The starting design is a 72-residue minibinder against an isochorismatase-like domain-containing protein from Actinomycetes.

Target sequence: MPGSVPTMPLDVTPHLDPATTAIVNMECQENLLGDRPLLPGLAESARRTGLLDNLSALFDAGRKVGVRIYYCTDERRPDGFGFAHNTFVNLRSSSAAGTTGGQGPVMPQIAPRPEDVVFRREQGLTGFFATGLDQYLRNTKVSTLIVTGVSLNIAVLGTAIEAMNLGYTVVVPPDCIAGDPYEYAEHVVRYTMRNIAFVVPSPTITAAWR

Starting binder: MKRYNKEEMLALLEELMEERKEAGISNPSDPKNRIELTVELKDGVILSQFMSPQDAYAFVEQTKLPLIYYVN

The predicted pose of the binder on its target:
């Protein structure tokens, strides 16, 4: 079939005004995406996606038009205190082998700049839980949140749901998220993320800013 | 179901990773490269998750908790 049957276009352009749009980036940190990843499957998925290159391009384009970037990092106490042993995620968080700073710095290719905002979180999986993210966005009149990072099927999905619940228009660029295993992560985008967010490739987003 | 301590589980996981490499299913993000890692805590709580052997190795290597391990 030449092309598929045309679908009604997803017109996200009215939602992408730089003055009311922000980007949040979940957990793109060295111990997850670097040389010795704590989650090898996730790191491989991110590499396959080209995640860091795509994020770098999106962030550069956003900064040029005044879009603020918010980082939510995964941090933890060196002693692992503060987690219930009720899920594998929490068990992993409590089992740190004396390392500090949780998952390490944000990957250098997309490092925070002084004008960016960084929420260092020692608890929770999602960007709004126990952070100032909502307050910053409300006070600066943001109505659209572009949600990026890892993992798309955990922290990104949860943050997208939180944002939708709080009344934000949510945009998710599939080339700027990654999850594990790779095939399952694609299904989350196709069948779950589309219920709660506009799923729009980052080149389409950056074209709306030009 | 055999009970493994940390040292025994790391050894088993290395063996599993080599077998998967020889079988051509060694990519840690491939859904076919999955095991079910089960851990038992001292108080008897049992948690299970499907993950690559590489992810399991990273977890077992990093953990300070005195866990008992099982693999399917």
């Amino acid at each position: 079939m030449p092309g598929s049957v045309p679908t009604m276009p997803l017109d996200v352009t009215p939602h992408l005004d730089p003055a009311t749009t922000a980007i949040v980036n979940m957990e793109c940190q060295e111990n997850l995406l670097g040389d010795r990843p704590l989650l090898p499957g996730l790191a491989e998925s991110a590499r396959r996606t080209g995640l860091l290159d795509n994020l770098s391009a999106l962030f550069d384009a956003g900064r040029k038009v005044g879009v603020r970037i918010y980082y939510c990092t995964d941090e933890r106490r060196p002693d692992g205190f503060g987690f219930a042993h009720n899920t594998f995620v929490n068990l992993r968080s409590s089992s740190a082998a004396g390392t500090t700073g949780g998952q390490g710095p944000v990957m250098p290719q997309i490092a925070p700049r002084p004008e960016d905002v960084v929420f260092r979180r020692e608890q929770g999986l999602t960007g709004f839980f126990a952070t100032g993210l909502d307050q910053y966005l409300r006070n600066t009149k943001v109505s659209t949140l572009i949600v990026t990072g890892v993992s798309l099927n955990i922290a990104v999905l949860g943050t997208a749901i939180e944002a939708m619940n709080l009344g934000y228009t949510v945009v998710v660029p599939p080339d700027c998220i990654a999850g594990d295993p790779y095939e399952y992560a694609e299904h989350v985008v196709r069948y779950t993320m589309r219920n709660i967010a506009f799923v729009v490739p980052s080149p389409t987003i950056t074209a709306a800013w030009r | 179901m055999k009970r493994y301590n940390k040292e025994e589980m790391l050894a088993l996981l290395e063996e599993l990773m080599e077998e998967r490499k020889e079988a051509g299913i060694s990519n840690p993000s491939d859904p076919k490269n999955r095991i079910e890692l089960t851990v038992e805590l001292k108080d008897g709580v049992i948690l299970s998750q499907f993950m690559s052997p590489q992810d399991a190795y990273a977890f077992v290597e990093q953990t300070k908790l005195p866990l008992i391990y099982y693999v399917n």

All structures and binding effects here are computed predictions, and none has been measured.

The binder's loop from P28 to R34 lies against two target segments, P40 to E44 and D180 to E183. Its two strands gather L37, V39, L47, Q49 and M51 around target F88, and its second helix covers target L38 to G41 while adding F59 to the F88 cluster. Each step edits the incumbent, meaning the best design so far, and is judged against it.

Step 1 is L47Y/D55N/K64R. Binder L47 rests on target N86, T87, F88 and L91, D55 hydrogen bonds to the backbone of target G41, and K64 pairs backbone to backbone with target S95. The combination ranks far worse. No reliable pose emerges, so there are no new contacts to read. Tyrosine may crowd the F88 patch, but no edit can be blamed individually.

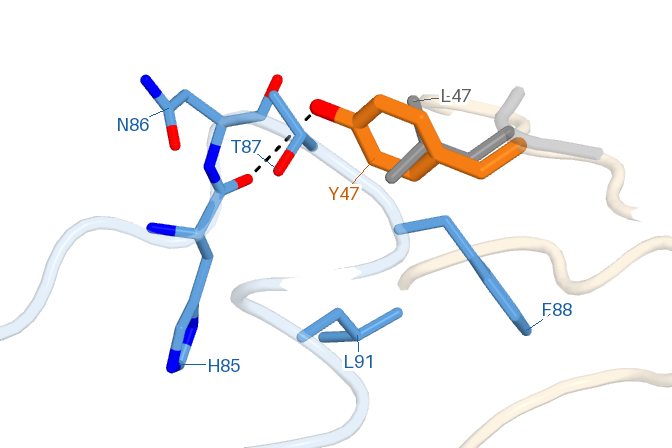
L47Y beside target N86, T87, F88 and L91, with the old side chain gray, the new one orange and target residues blue. The close-ups each come from a single predicted structure, whose polar contacts are dashed; some don't hold up in repeat predictions, and the text doesn't count them.

Step 2, P28H, replaces a loop proline that sits against target P40, G41 and E44. This is predicted to be harmful, and the binder's placement becomes uncertain. Proline restricts the backbone and offers a compact nonpolar ring, and histidine probably substitutes poorly for both features.

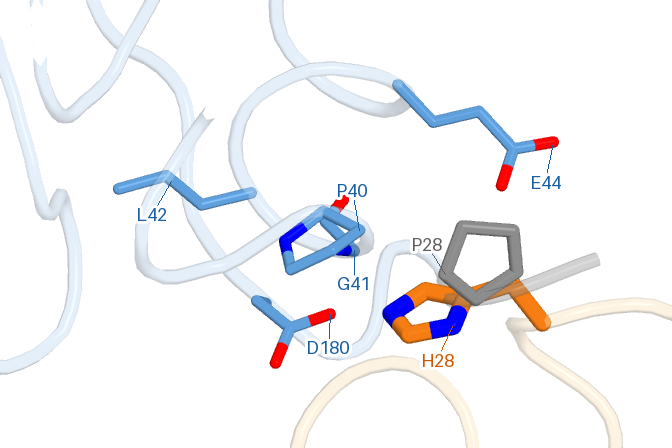
P28H with target P40, G41 and E44.

Next door, step 3 tries S29F. The serine touches target G41 and E44, and its backbone hydrogen bonds to that of target Y182. The variant ranks far worse and has no dependable pose. With the two main chains so close, there is plausibly no room for a phenyl ring.

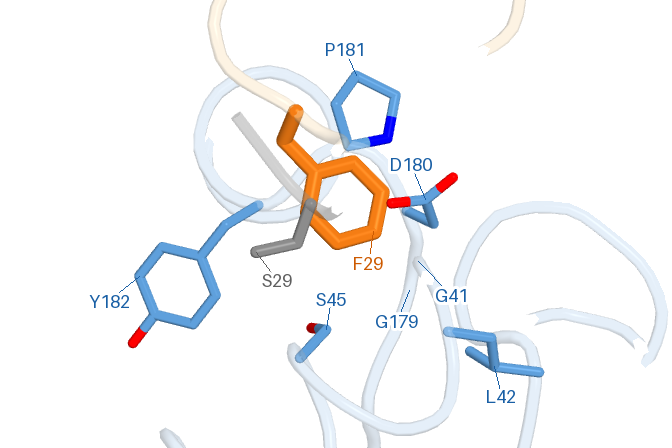
S29F laid onto the incumbent's pose, near target G41, S45, P181 and Y182.

Step 4 is R34L, at a loop arginine that forms a salt bridge with target D180 and leans on P181. The edit is predicted to be very harmful. The complex is left unresolved, but leucine cannot pair with a carboxylate, so losing the bridge is a likely cause.

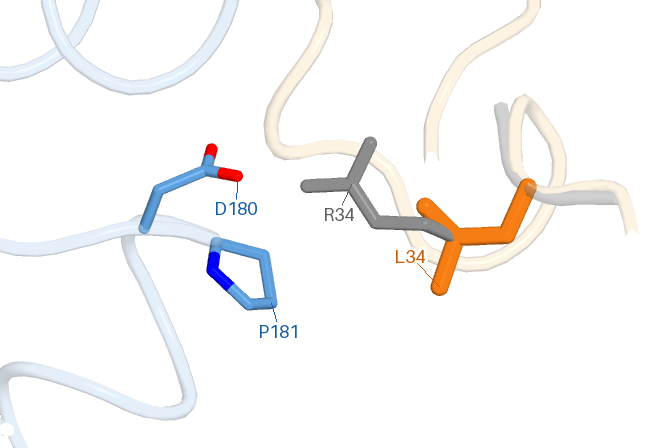
R34L overlaid on the incumbent's pose, with target D180 and P181.

In step 5, P28L goes back to the proline facing target P40, G41 and E44. It ranks worse, without a trustworthy placement. Since both leucine and histidine fall short, proline's shape or rigidity seems to matter more than hydrophobicity alone.

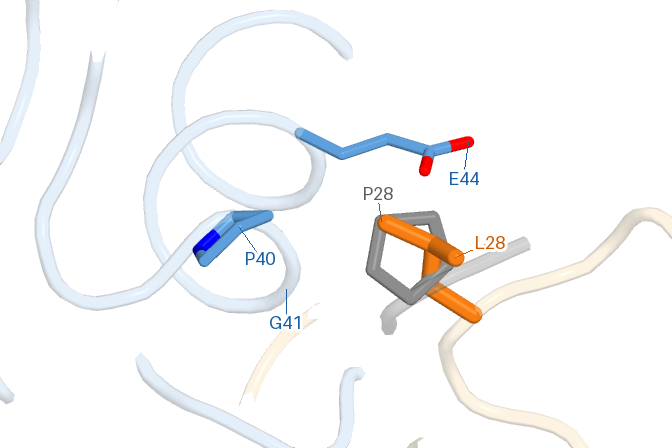
P28L beside target P40, G41 and E44.

Step 6 makes Q62E on the second helix, where the glutamine lies against target L38. The change is predicted to be harmful and leaves the binding geometry unclear. The two side chains are nearly the same size, which suggests that the negative charge or the loss of a hydrogen bond donor is responsible.

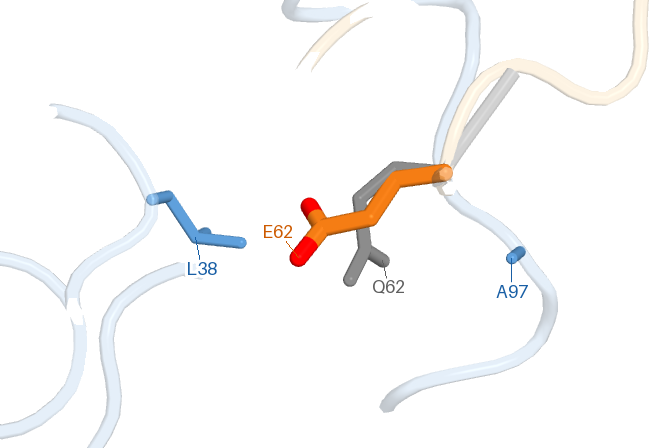
Q62E placed on the incumbent's pose, near target L38 and A97.

Step 7 combines R34H/L47V/S48A. R34 holds the bridge to target D180, L47 covers the patch around target F88, and S48 only grazes that ring. Together they rank far worse, with no convincing pose. Losing the arginine might be enough, although the shorter valine could also leave a gap.

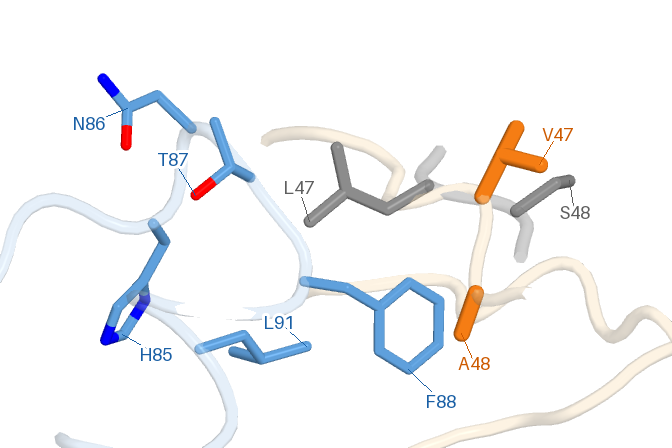
L47V and S48A superimposed on the incumbent's pose, with target N86, T87, F88 and L91.

Step 8 is S29Y/D55L/K64L, at residues that hydrogen bond to the target backbone at Y182, G41 and S95, respectively. The set is predicted to be strongly harmful, and its contacts cannot be assigned. Tyrosine may crowd position 29 as suspected for phenylalanine, and a leucine side chain cannot make the aspartate's hydrogen bond, but these effects are not separated.

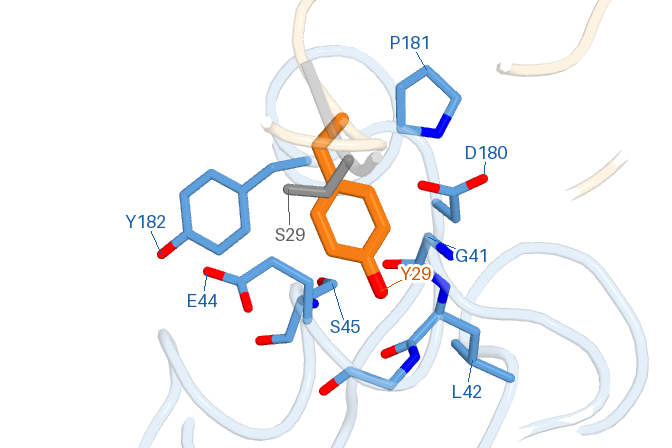
S29Y on the incumbent's pose, among target G41, E44, S45 and Y182.

Step 9 brings P28M/V39Y/L47W. The proline meets target P40, G41 and E44, while both strand residues contact target F88. This design ranks far worse and cannot be placed reliably. Two added aromatics could overfill the space around F88, on top of any cost of replacing the proline.

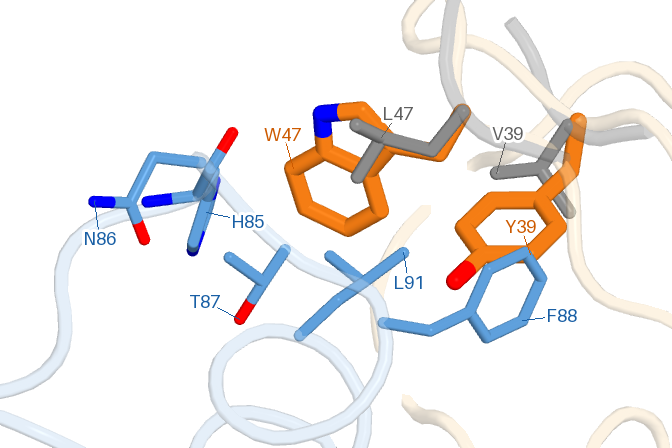
L47W and V39Y laid onto the incumbent's pose, around target T87, F88 and L91.

Step 10, N27K/P28M/R34Y, stays within the binder loop. N27 brushes target E44, P28 rests on P40, G41 and E44, and R34 pairs with D180. The result ranks worse, and its pose is uncertain. Replacing P28 and R34 plausibly contributes, though the contacts do not explain why the drop is milder than with R34L alone.

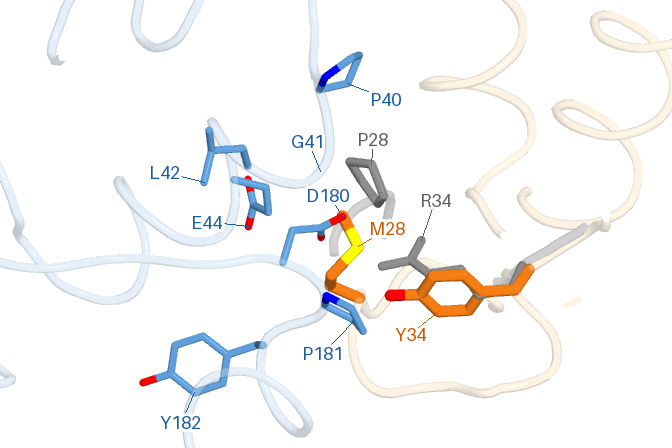
P28M and R34Y overlaid on the incumbent's pose, with target P40, E44, D180 and P181.

Step 11 is S29N/F59H/L65W. S29 sits against the backbone of target Y182, F59 contacts target F88, L91 and R92, and L65 touches target H85, L91 and S95. The trio is predicted to be very harmful, with no clear binding mode. A more polar residue at 59 or extra bulk at either loop position could account for it.

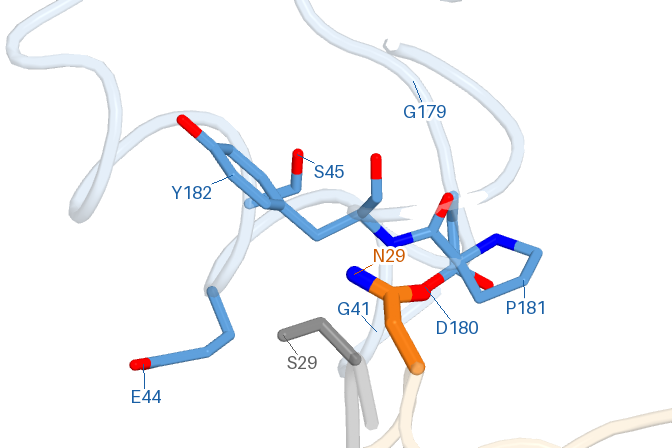
S29N placed on the incumbent's pose, near target G41, E44 and Y182.

Step 12 tests F59N alone, exchanging the helix ring that lies on target F88, L91 and R92. It ranks far worse. No pose is firm enough to interpret, but a small polar amide probably leaves this largely nonpolar surface poorly covered.

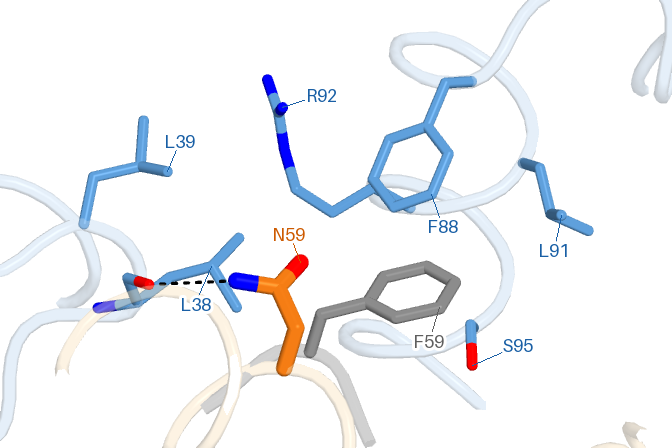
F59N with target F88, L91 and R92.

Step 13 makes Q54M, where the second helix touches target P40. The edit is predicted to be harmful, and the placement is again doubtful. Methionine can ordinarily pack against proline, so the contacts offer no clear explanation.

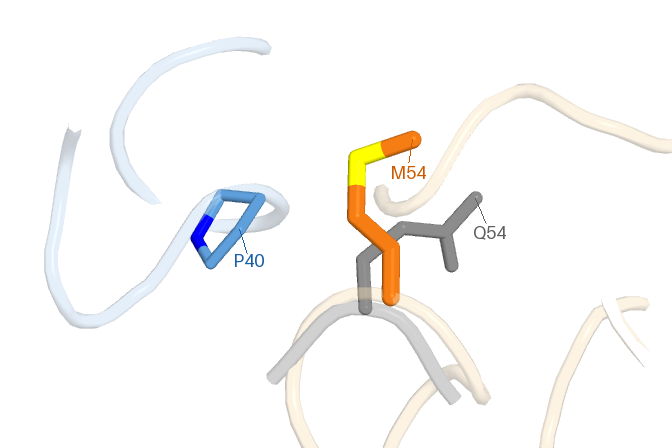
Q54M next to target P40.

With R34N, step 14 revisits the arginine on target D180 and P181. The variant ranks far worse and lacks a credible pose. A polar replacement thus fares much like leucine, suggesting that the position depends on arginine's charge and reach.

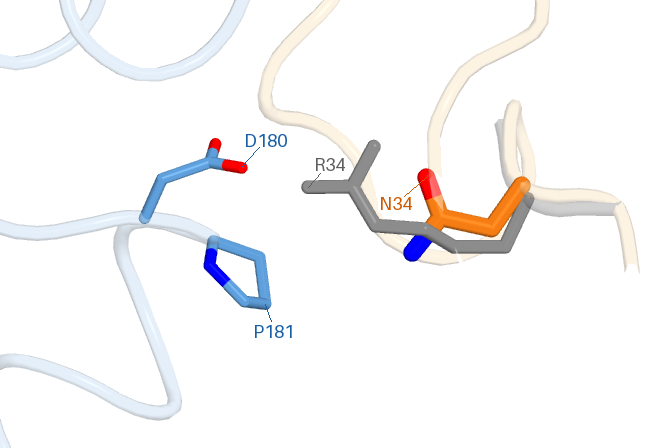
R34N superimposed on the incumbent's pose, beside target D180 and P181.

Step 15 is A11E/A58S/Q62R. A11, on the first helix, has no persistent target contact, while A58 touches target L38 and P40 and Q62 touches L38. The combination ranks better and becomes the incumbent, carrying all three edits forward.

S58 keeps the P40 contact and hydrogen bonds to the backbone of target L38. R62 still lies on L38 and adds hydrogen bonds to target N31 and the backbone of R36 and P37, despite the nearby positive charge of R36. E11 makes no lasting contact. Elsewhere, binder L47 loses touch with target N86, and binder L65 with target L91. The gain plausibly comes from supplying hydrogen bond partners to an exposed target loop, though no edit is tested alone.

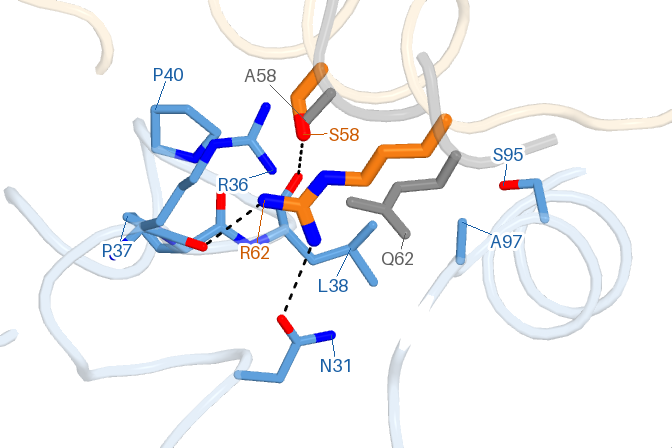
Q62R and A58S with target N31, R36, P37, L38 and P40.

Step 16, P31I, changes a binder loop proline that rests on target P181 and E183. It is predicted to be helpful, and this variant takes over as the incumbent. Isoleucine touches the same residues, and binder S29 gains a hydrogen bond to target R48. The branched side chain may fit this surface more closely, or removing the proline may let the loop settle differently.

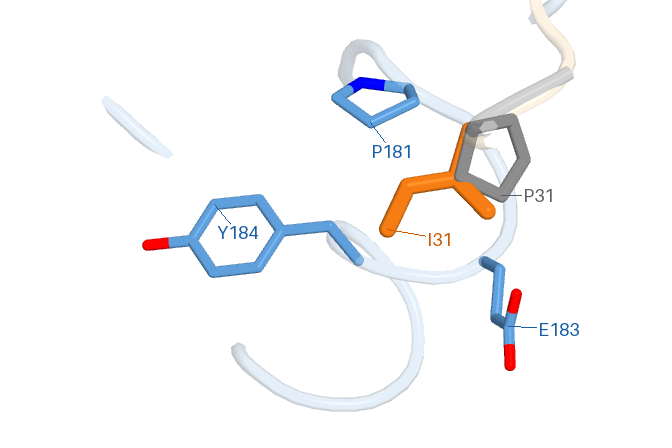
P31I beside target P181, E183 and Y184.

Step 17 tries R34Q/Q54E/S58A. R34 bridges to target D180, Q54 touches target P40, and S58 hydrogen bonds to the backbone of target L38. The design ranks far worse, so the incumbent stays. Q34 loses the bridge and only skims P181, E54 still meets P40, and A58 packs against L38 and P40 without the hydrogen bond. Binder R62 also loses its bond to target N31. The earlier single edits at 34 make the missing bridge a likely contributor, but the other changes may share the cost.

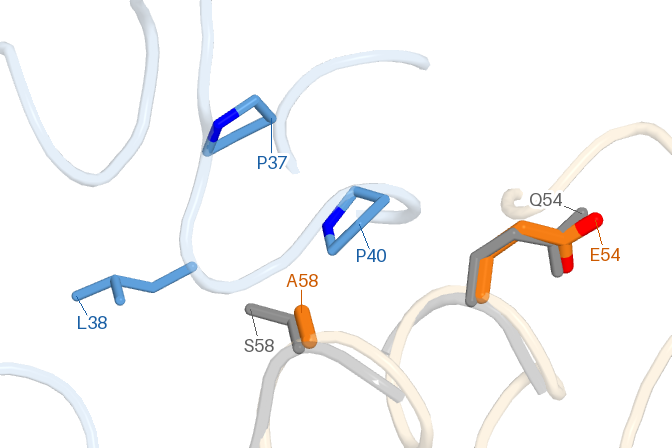
S58A and Q54E near target P37, L38 and P40.

The best design overall comes from step 16. It carries A11E/P31I/A58S/Q62R, ranks far better than the start and has a confidently predicted interface.

Final binder: MKRYNKEEMLELLEELMEERKEAGISNPSDIKNRIELTVELKDGVILSQFMSPQDAYSFVERTKLPLIYYVN

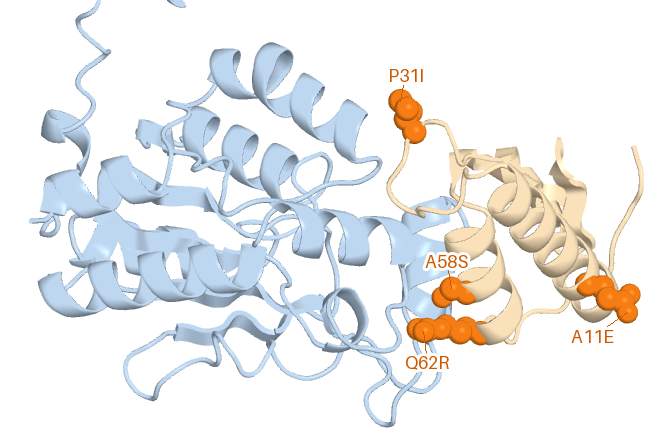
The final complex, with the target pale blue, the binder pale orange and side chains that differ from the start shown as orange spheres.

Against this target, the predictions favor a mostly nonpolar cradle for target F88 and L91, built from binder L37, V39, L47, Q49, M51 and F59. The phenylalanine at 59 has the most direct support. Larger aromatics at 39 and 47 appear only in combinations, but those rank far worse.

In the binder loop, the predictions favor arginine at 34 to pair with target D180, proline at 28 against P40 and G41, and a small serine at 29 where the backbones meet. At 31, over target P181 and E183, isoleucine is preferred, so the two loop prolines should be judged separately.

Along the second helix, the favored design keeps Q54 and D55 by target P40 and G41, and offers hydrogen bond donors to the target's R36 to L38 backbone through S58 and R62, a pair supported only together with A11E. The edits the predictions most directly discourage are replacing the arginine at 34 or the proline at 28, or introducing a bulky ring at 29, methionine at 54, a small polar residue at 59 or glutamate at 62.